# An antibody Fv against Aphidius gifuensis nucleoside-diphosphate kinase

The surface we are looking at is a patchwork of loops and helices, mixing acidic, basic and aromatic side chains. It belongs to nucleoside-diphosphate kinase from Aphidius gifuensis, and an antibody Fv covers it. Every structure and every effect on binding here comes from a computational model, with nothing measured.

The target: MAENGKMTVSENNNKEKTLIMVKPDGVQRGLVGKIIQRYEEKGFKLVAIKMVWPTEELVKKHYAYHSEQPFFPALVKYICSGPVVAMVWEGFNAVKTGRIMLGTHTDFAPGTIRGDFCAHQIEKNITHGSHDLEAAKMEIKLWFSDKEIMNWTSWAEKWIYQ

The starting design: VH: QVQLVQSGAEVKKPGASVKLSCKASGYTSKNSSIHWVRQAPGQSLEWLGWINLDNGTTQYSQKFQDRVTITRDTSARTSYMELSSLRSGDTAVYFCARTEFPNSNNLKDYWGKGTLVTVSS VL: DIQMTQSPDSLAVSLGERATINCKSSQSLLDDESKKDLLAWYQQKPGQPPKVLIYWASNRASGVPDRFSASGSGTDFTLTISSLQAADVAVYYCHQALPNLRTFGQGTKVEIK

Predicted structure:
């Protein structure tokens, strides 16, 4: 690998992946295309996508960190209530940026996915994004096999990162 | 009532491993998670990780993930925590704990008495 | 990791008076799925394991007396003992339970003045 004096882990992280999922309410509201558009507009590369009706087992593993909470059964029921669209997006700082785009930490600010598409203070928030890099690795492996992750090169890459 | 019974004190040399146990006795709820937490003398509490006893799902502290392994024996209702490559800074009391919500607005926790691990040359 | 900073490190309060402990996190503890702040307060007496007092920032755990209350959201949280009793002498810890990041504050020792 070629070295230069400015190279850092963050600059080499154009291949970072995150899981973005459209929850059952987002699917029922017809928001899948709009959410895909937001991530493509930001310059992220889609490397996996599928629509699935998740099982209880899958959802319990996905939200295992909440398993001792009293809201956990309701959370599992909600995510199992209909089809979801699971996606893997690749790009620079994809985990952190992917979550910022959702908007919860800015109180659903206008311009964020939840700010533009959720009524303020609702429980059903249409999307999921991986919380951190370790969560992203685990979640991607849980929802997708290695064969389902596409390793393709976008010809637009030098226009996005230059 | 739920009790968490922990294994006895251990003395280890640097570089060794230790494996501690935590057995849940009494009635257990459907939320069967065990947390491992340690406390060095005069120091704060440090979370190491947890395991779901029913399905084996684990989560580890970033600080300890390279050295800690948490496992279970479902028939014995027991969790095990193994810490490898011990160093003097690992001297601490190691607790296991679980929480449950007997109803949706009442949290209750249970803690073991703790196991002292001493790491000295 | 999320840094949890408590203040003060120690506190001496006369019997029957109010004790106030603050906890600040380096980032928001608001959980996306529950919309609750995943912040708990623990009490630990000498020679004993910890005991939960407060969960979800403001909810008292089972069996915890009314003199214990807590408030706060996001990054700033407060535990209050409205009328300190001798049984309340302990070290108090805040604890955050966000996914994959679980840390405790450094502790606040509460003593009788």
């Amino acid at each position: 690998m070629a070295e230069n004096g400015k190279m850092t882990v963050s600059e080499n992280n154009n291949k970072e992946k995150t899981l973005i999922m459209v929850k059952p309410d987002g699917v029922q509201r017809g928001l899948v295309g709009k959410i895909i558009q937001r991530y493509e507009e930001k310059g992220f590369k889609l490397v996996a996508i599928k629509m699935v009706w998740p099982t209880e087992e899958l959802v319990k593993k996905h939200y295992a960190y909440h398993s001792e909470q009293p809201f956990f059964p309701a959370l599992v029921k909600y995510i199992c209530s209909g089809p979801v669209v699971a996606m893997v997006w690749e790009g620079f700082n994809a985990v952190k940026t992917g979550r910022i785009m959702l908007g919860t930490h800015t109180d659903f600010a206008p311009g964020t996915i939840r700010g533009d598409f959720c009524a303020h203070q609702i429980e059903k928030n249409i999307t999921h994004g991986s919380h951190d890099l370790e969560a992203a690795k685990m979640e991607i492996k849980l929802w997708f096999s290695d064969k389902e992750i596409m390793n393709w090169t976008s010809w637009a890459e030098k226009w996005i990162y230059q | 009532q739920v009790q968490l019974v922990q294994s006895g004190a251990e003395v280890k040399k640097p570089g060794a491993s230790v494996k501690l146990s935590c057995k849940a006795s009494g009635y257990t709820s459907k939320n069967s998670s065990i947390h491992w937490v340690r406390q060095a003398p005069g120091q704060s509490l440090e979370w190491l990780g947890w395991i779901n006893l029913d399905n084996g799902t684990t989560q580890y502290s970033q600080k300890f993930q390279d050295r800690v392994t948490i496992t279970r024996d479902t028939s014995a209702r027991t969790s095990y925590m193994e810490l490898s490559s011990l160093r003097s800074g690992d001297t601490a009391v190691y607790f296991c704990a679980r929480t449950e919500f007997p109803n949706s607005n009442n949290l209750k926790d249970y803690w073991g008495k703790g196991t002292l691990v001493t790491v000295s040359s | 990791d999320i840094q949890m900073t408590q203040s003060p490190d120690s506190l001496a309060v006369s019997l029957g008076e109010r004790a106030t402990i603050n906890c600040k996190s380096s980032q928001s503890l608001l959980d996306d799925e529950s919309k609750k702040d995943l912040l708990a307060w623990y009490q630990q007496k000498p020679g004993q394991p910890p005991k939960v007092l407060i969960y979800w920032a403001s909810n008292r755990a089972s069996g915890v007396p009314d003199r214990f209350s807590a408030s706060g959201s996001g990054t700033d949280f407060t535990l209050t003992i409205s009328s300190l009793q001798a049984a309340d002498v302990a070290v108090y810890y805040c604890h955050q339970a966000l996914p994959n990041l679980r840390t405790f504050g450094q502790g606040t020792k509460v003593e009788i003045k």

H: and L: mark the antibody's heavy and light chains, each numbered sequentially, and unprefixed residues are the target's. The heavy chain meets the loop from A64 to P70, while CDR-L1 reaches K23, R99 and R114, and CDR-L3 lies by H131 and D132. Each candidate is built on the running best and compared with it.

## Candidate 1

We begin with H:S33→W in CDR-H1 and L:N100→H in CDR-L3, which are predicted to diminish binding sharply. The serine grazes S67 and E68, and the asparagine hydrogen-bonds to D132. Tryptophan may crowd the loop, but the model cannot place this candidate reliably.

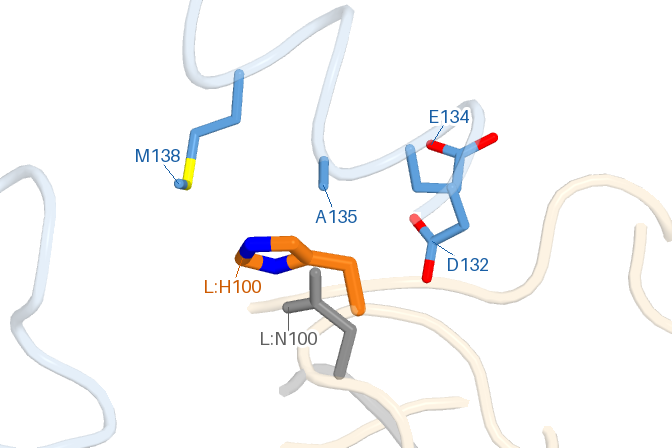
L:N100→H near D132, E134, A135 and M138, with the old side chain gray, the new one orange and target residues blue. Throughout, dashed lines are the polar contacts of just the one model drawn; the discussion ignores those that don't recur across predictions.

## Candidate 2

H:F101→P in CDR-H3 with L:D31→A in CDR-L1 is predicted to diminish binding. The phenylalanine rests against E68, Q69 and P70, and the aspartate hydrogen-bonds to H66. Their smaller replacements only brush the target. L:E33 also trades its bonds to K23 and Y63 for one to H66.

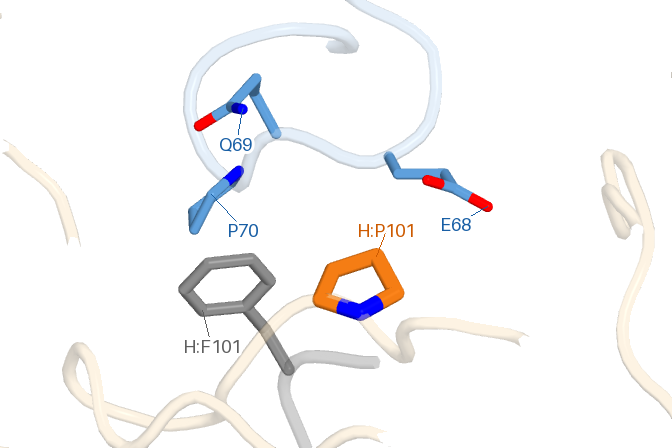
H:F101→P beside E68, Q69 and P70.

## Candidate 3

Next come H:W50→Y in CDR-H2 and L:W56→R in CDR-L2, and predicted binding falls steeply. H:W50 covers A64, while L:W56 lies on P70 and F71 and hydrogen-bonds to Q69. No dependable complex emerges, perhaps because these nonpolar patches need broad rings.

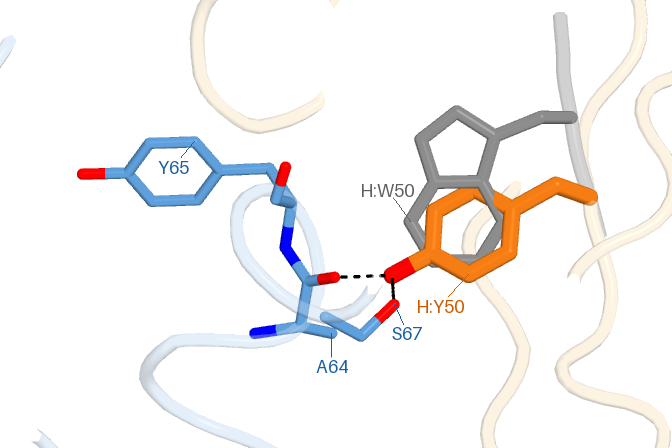
H:W50→Y near A64, Y65 and S67.

## Candidate 4

Within CDR-L1, L:D31→V and L:D32→S are predicted to diminish binding greatly. L:D32 normally forms salt bridges with R99 and R114 and a hydrogen bond to T104. Serine cannot supply that charge, nor can valine hydrogen-bond to H66, and the binder's placement becomes uncertain.

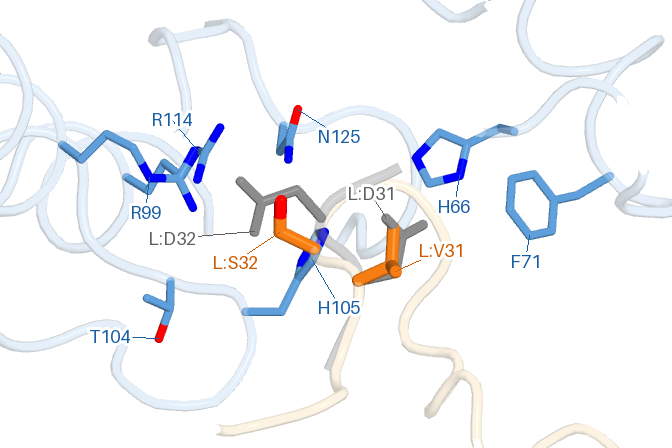
L:D32→S and L:D31→V amid H66, R99, T104 and R114.

## Candidate 5

Pairing H:W50→N with L:D32→A brings a large predicted loss, again without a trustworthy structure. The ring over A64 and the charge facing the arginines go together, so either could be responsible.

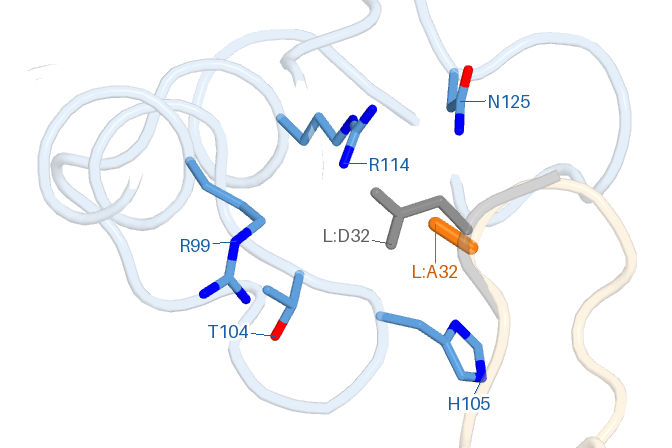
L:D32→A near R99, T104, R114 and N125.

## Candidate 6

L:S28→F, L:D32→A, L:S34→T and L:K35→W remodel CDR-L1 and are predicted to diminish binding severely. The original residues sit by H105, the arginines, F71 and I122, respectively. With no reliable model of the new contacts, we can only suspect the missing charge or the added bulk.

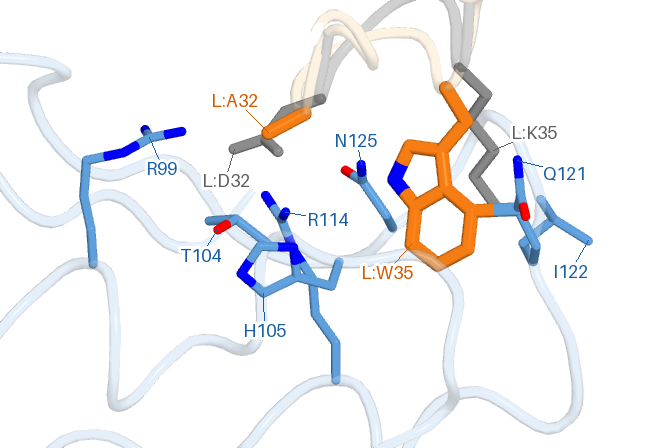
L:D32→A and L:K35→W near R99, R114, Q121 and I122.

## Candidate 7

H:T99→Y and H:F101→W in CDR-H3, with L:D31→M and L:S34→V, leave predicted binding about unchanged. Tyrosine gives up the threonine's hydrogen bond to E68, but tryptophan bonds to that residue's backbone and still covers P70. Methionine leans on H66 and valine on F71. Gains and losses may cancel, and we keep the starting design.

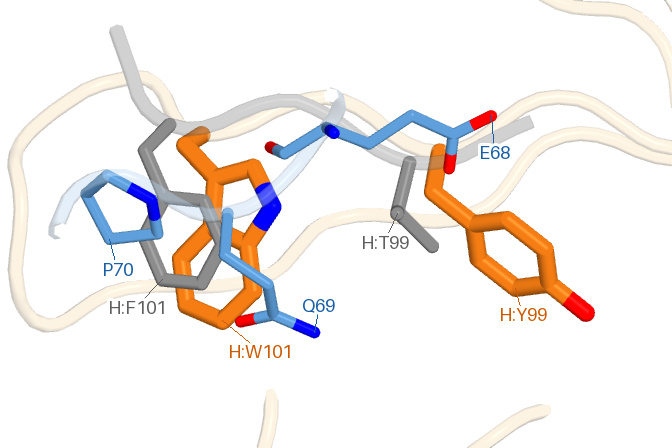
H:F101→W and H:T99→Y beside E68, Q69 and P70.

## Candidate 8

L:K35→N with L:N100→R is predicted to boost binding. Position 35 leaves I122 and just skims Q121 and E123. The arginine exchanges a hydrogen bond to D132 for packing along E134, A135 and M138, so its reach may help near this acidic stretch. Both mutations enter the running best.

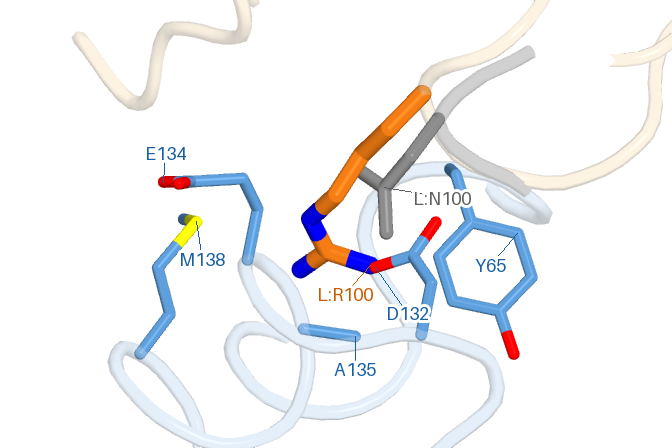
L:N100→R near D132, E134, A135 and M138.

## Candidate 9

With L:D31→N and L:D32→Y, the model predicts a large drop in binding. Asparagine loses the hydrogen bond to H66. Tyrosine keeps the backbone bond to N125 and rests on T104, but the salt bridges to R99 and R114 disappear.

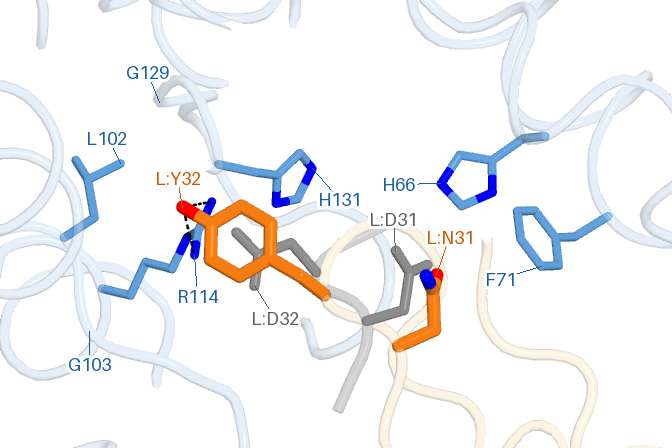
L:D32→Y and L:D31→N near H66, F71, G103 and R114.

## Candidate 10

H:S104→L in CDR-H3 with L:D32→Y is predicted to diminish binding sharply. Leucine settles against P70, which serine only grazes, and tyrosine lies against R99 and T104. The extra packing appears to be a poor substitute for the salt bridges.

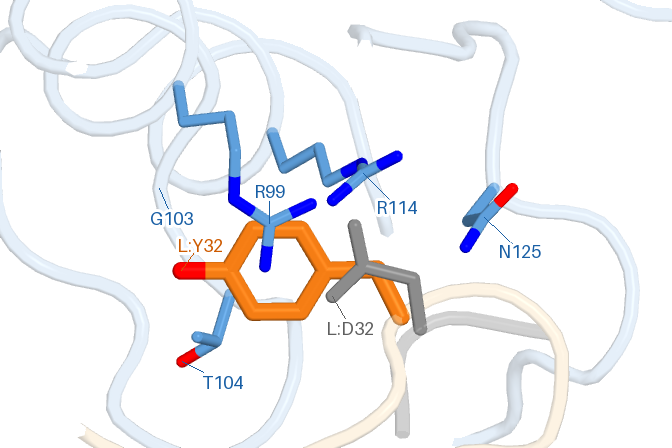
L:D32→Y near R99, T104, R114 and N125.

## Candidate 11

Predicted binding is much weaker with L:D31→W and L:R100→I. Tryptophan loses the hydrogen bond to H66 but nestles among Y63, H66, F71, L75 and H131, hydrogen-bonding to the last. Isoleucine shifts from E134 and M138 toward Y65 and D132. These plentiful contacts do not explain the decline, although both mutations remove a charge.

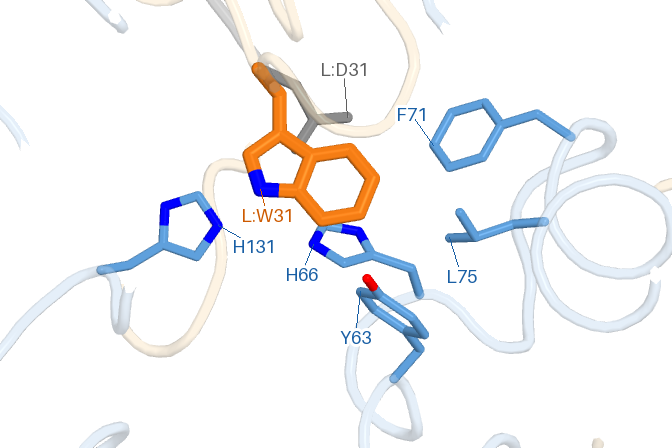
L:D31→W among Y63, H66, F71, L75 and H131.

## Candidate 12

H:S104→R and L:D32→Q are predicted to diminish binding substantially. Arginine, like serine, hardly reaches P70. Glutamine hydrogen-bonds to R114 but forms no salt bridge, which suggests that polarity alone is insufficient here.

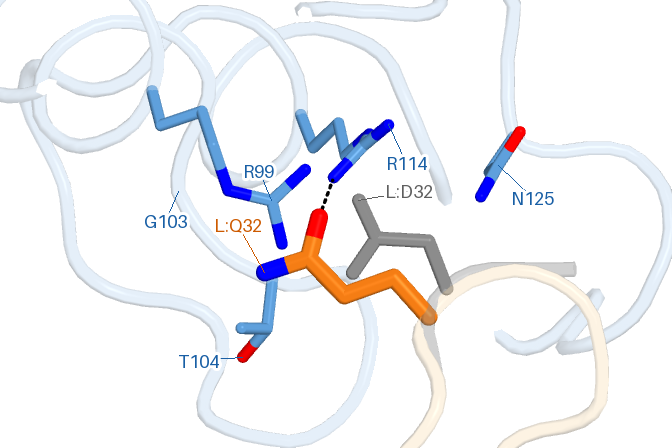
L:D32→Q near R99, R114 and N125.

## Candidate 13

H:F101→L, L:S34→Y, L:L38→S and L:P99→L together give a steep predicted decline. H:L101 retains only a glancing contact with Q69. In CDR-L1, tyrosine stays on F71, while serine loses a faint contact with H66. In CDR-L3, position 99 moves from Y65 to H131. L:W56 also loses its bond to Q69, so the cost may be spread around.

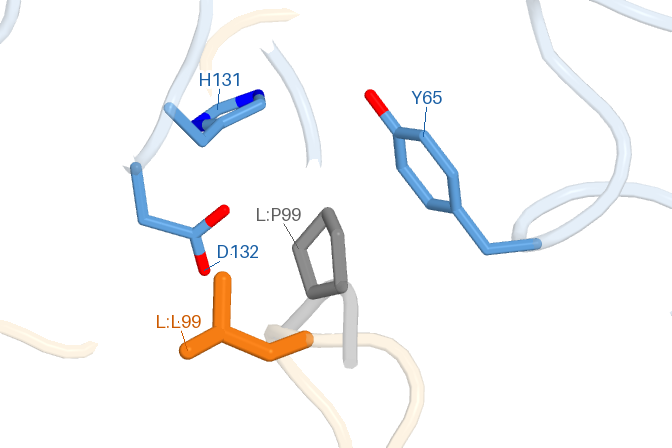
L:P99→L near Y65, H131 and D132.

## Candidate 14

H:S33→K with L:L101→R in CDR-L3 is predicted to boost binding. Where serine simply rests against E68, lysine forms a salt bridge with it and hydrogen-bonds to S67 and the backbone of A64 and Y65. The leucine scarcely meets D132, whereas arginine pairs with E134. Either new charge pair could help, and both mutations join the running best.

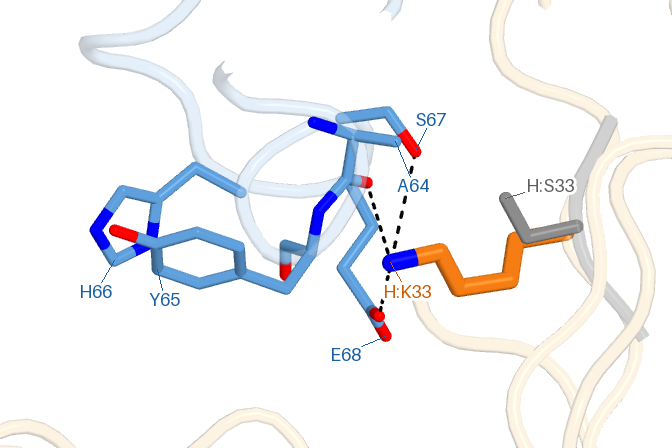
H:S33→K beside A64, Y65, S67 and E68.

## Candidate 15

H:N52→V in CDR-H2 and L:L30→V in CDR-L1 make little difference to predicted binding. Position 52 stays at the fringe near S67, and position 30 slides from T104 to T106, trading one threonine for another. The running best stands.

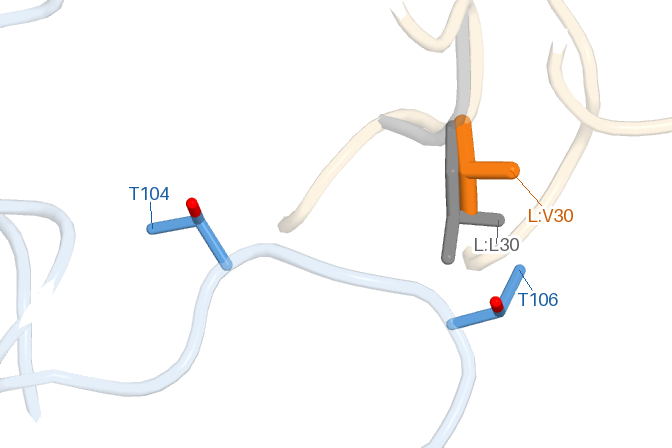
L:L30→V near T104 and T106.

## Candidate 16

H:N52→V, H:T57→V, L:L30→V and L:L98→G are predicted to boost binding. H:V52 remains peripheral, and L:V30 now meets H105. In CDR-H2, H:V57 turns a faint contact with A64 into packing on A64 and K61, and H:N55 also reaches K61. Glycine drops a light contact with Y65 and may let CDR-L3 adjust, as L:R100 gains a bond to the backbone of H131. The comparison with candidate 15 points to H:V57, L:G98 or both, and all four mutations are kept.

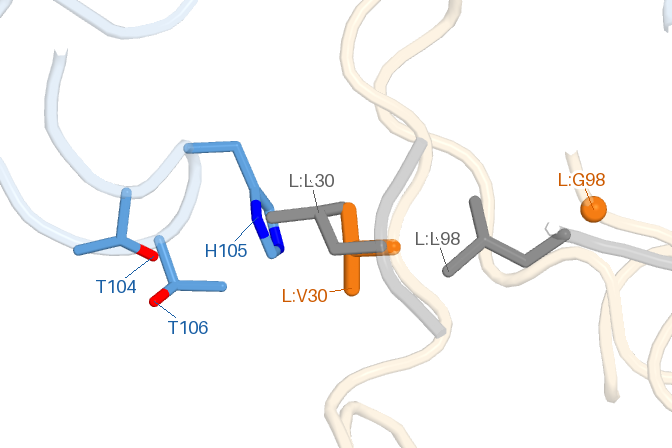
L:L30→V and L:L98→G, with T104, H105 and T106.

## What this target wants

Candidate 16 is the overall best, with a confidently modelled interface and predicted binding far above the start.

Its sequence: VH: QVQLVQSGAEVKKPGASVKLSCKASGYTSKNSKIHWVRQAPGQSLEWLGWIVLDNGVTQYSQKFQDRVTITRDTSARTSYMELSSLRSGDTAVYFCARTEFPNSNNLKDYWGKGTLVTVSS VL: DIQMTQSPDSLAVSLGERATINCKSSQSLVDDESNKDLLAWYQQKPGQPPKVLIYWASNRASGVPDRFSASGSGTDFTLTISSLQAADVAVYYCHQAGPRRRTFGQGTKVEIK

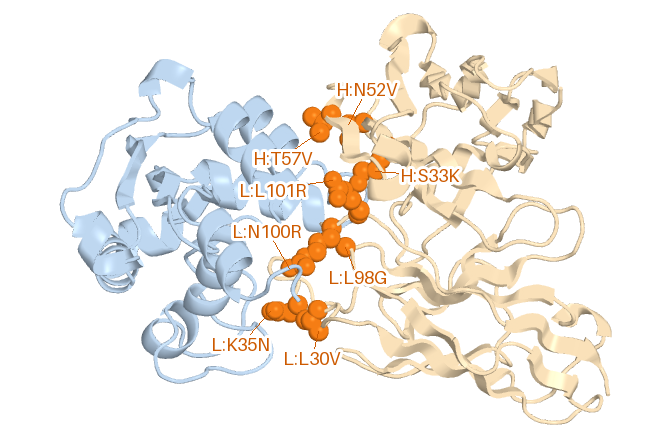
The final complex, with the target pale blue, the binder pale orange and side chains that differ from the start as orange spheres.

The predictions favor matched charges. Keep L:D32 against R99 and R114, because every candidate replacing it fares far worse, though each also carries other mutations. L:E33 pairs with K23. Around E68, the favored design offers the positive H:K33 and L:R102, plus hydrogen bonds from H:H35 and H:T99.

They also favor broad rings on the central loop: H:W50 over A64 and Y65, and L:W56 and an aromatic residue at H:101 over P70. A compact nonpolar side chain at H:57 appears to suit K61 and A64. Arginines at L:100 and L:101 arrive with predicted gains, but their roles are less certain: neither has a salt bridge in the final model, and L:R100 sits near the like-charged R99.

Avoid neutralizing L:D32 or shrinking those rings, and do not count on extra bulk in CDR-L1 to boost predicted binding.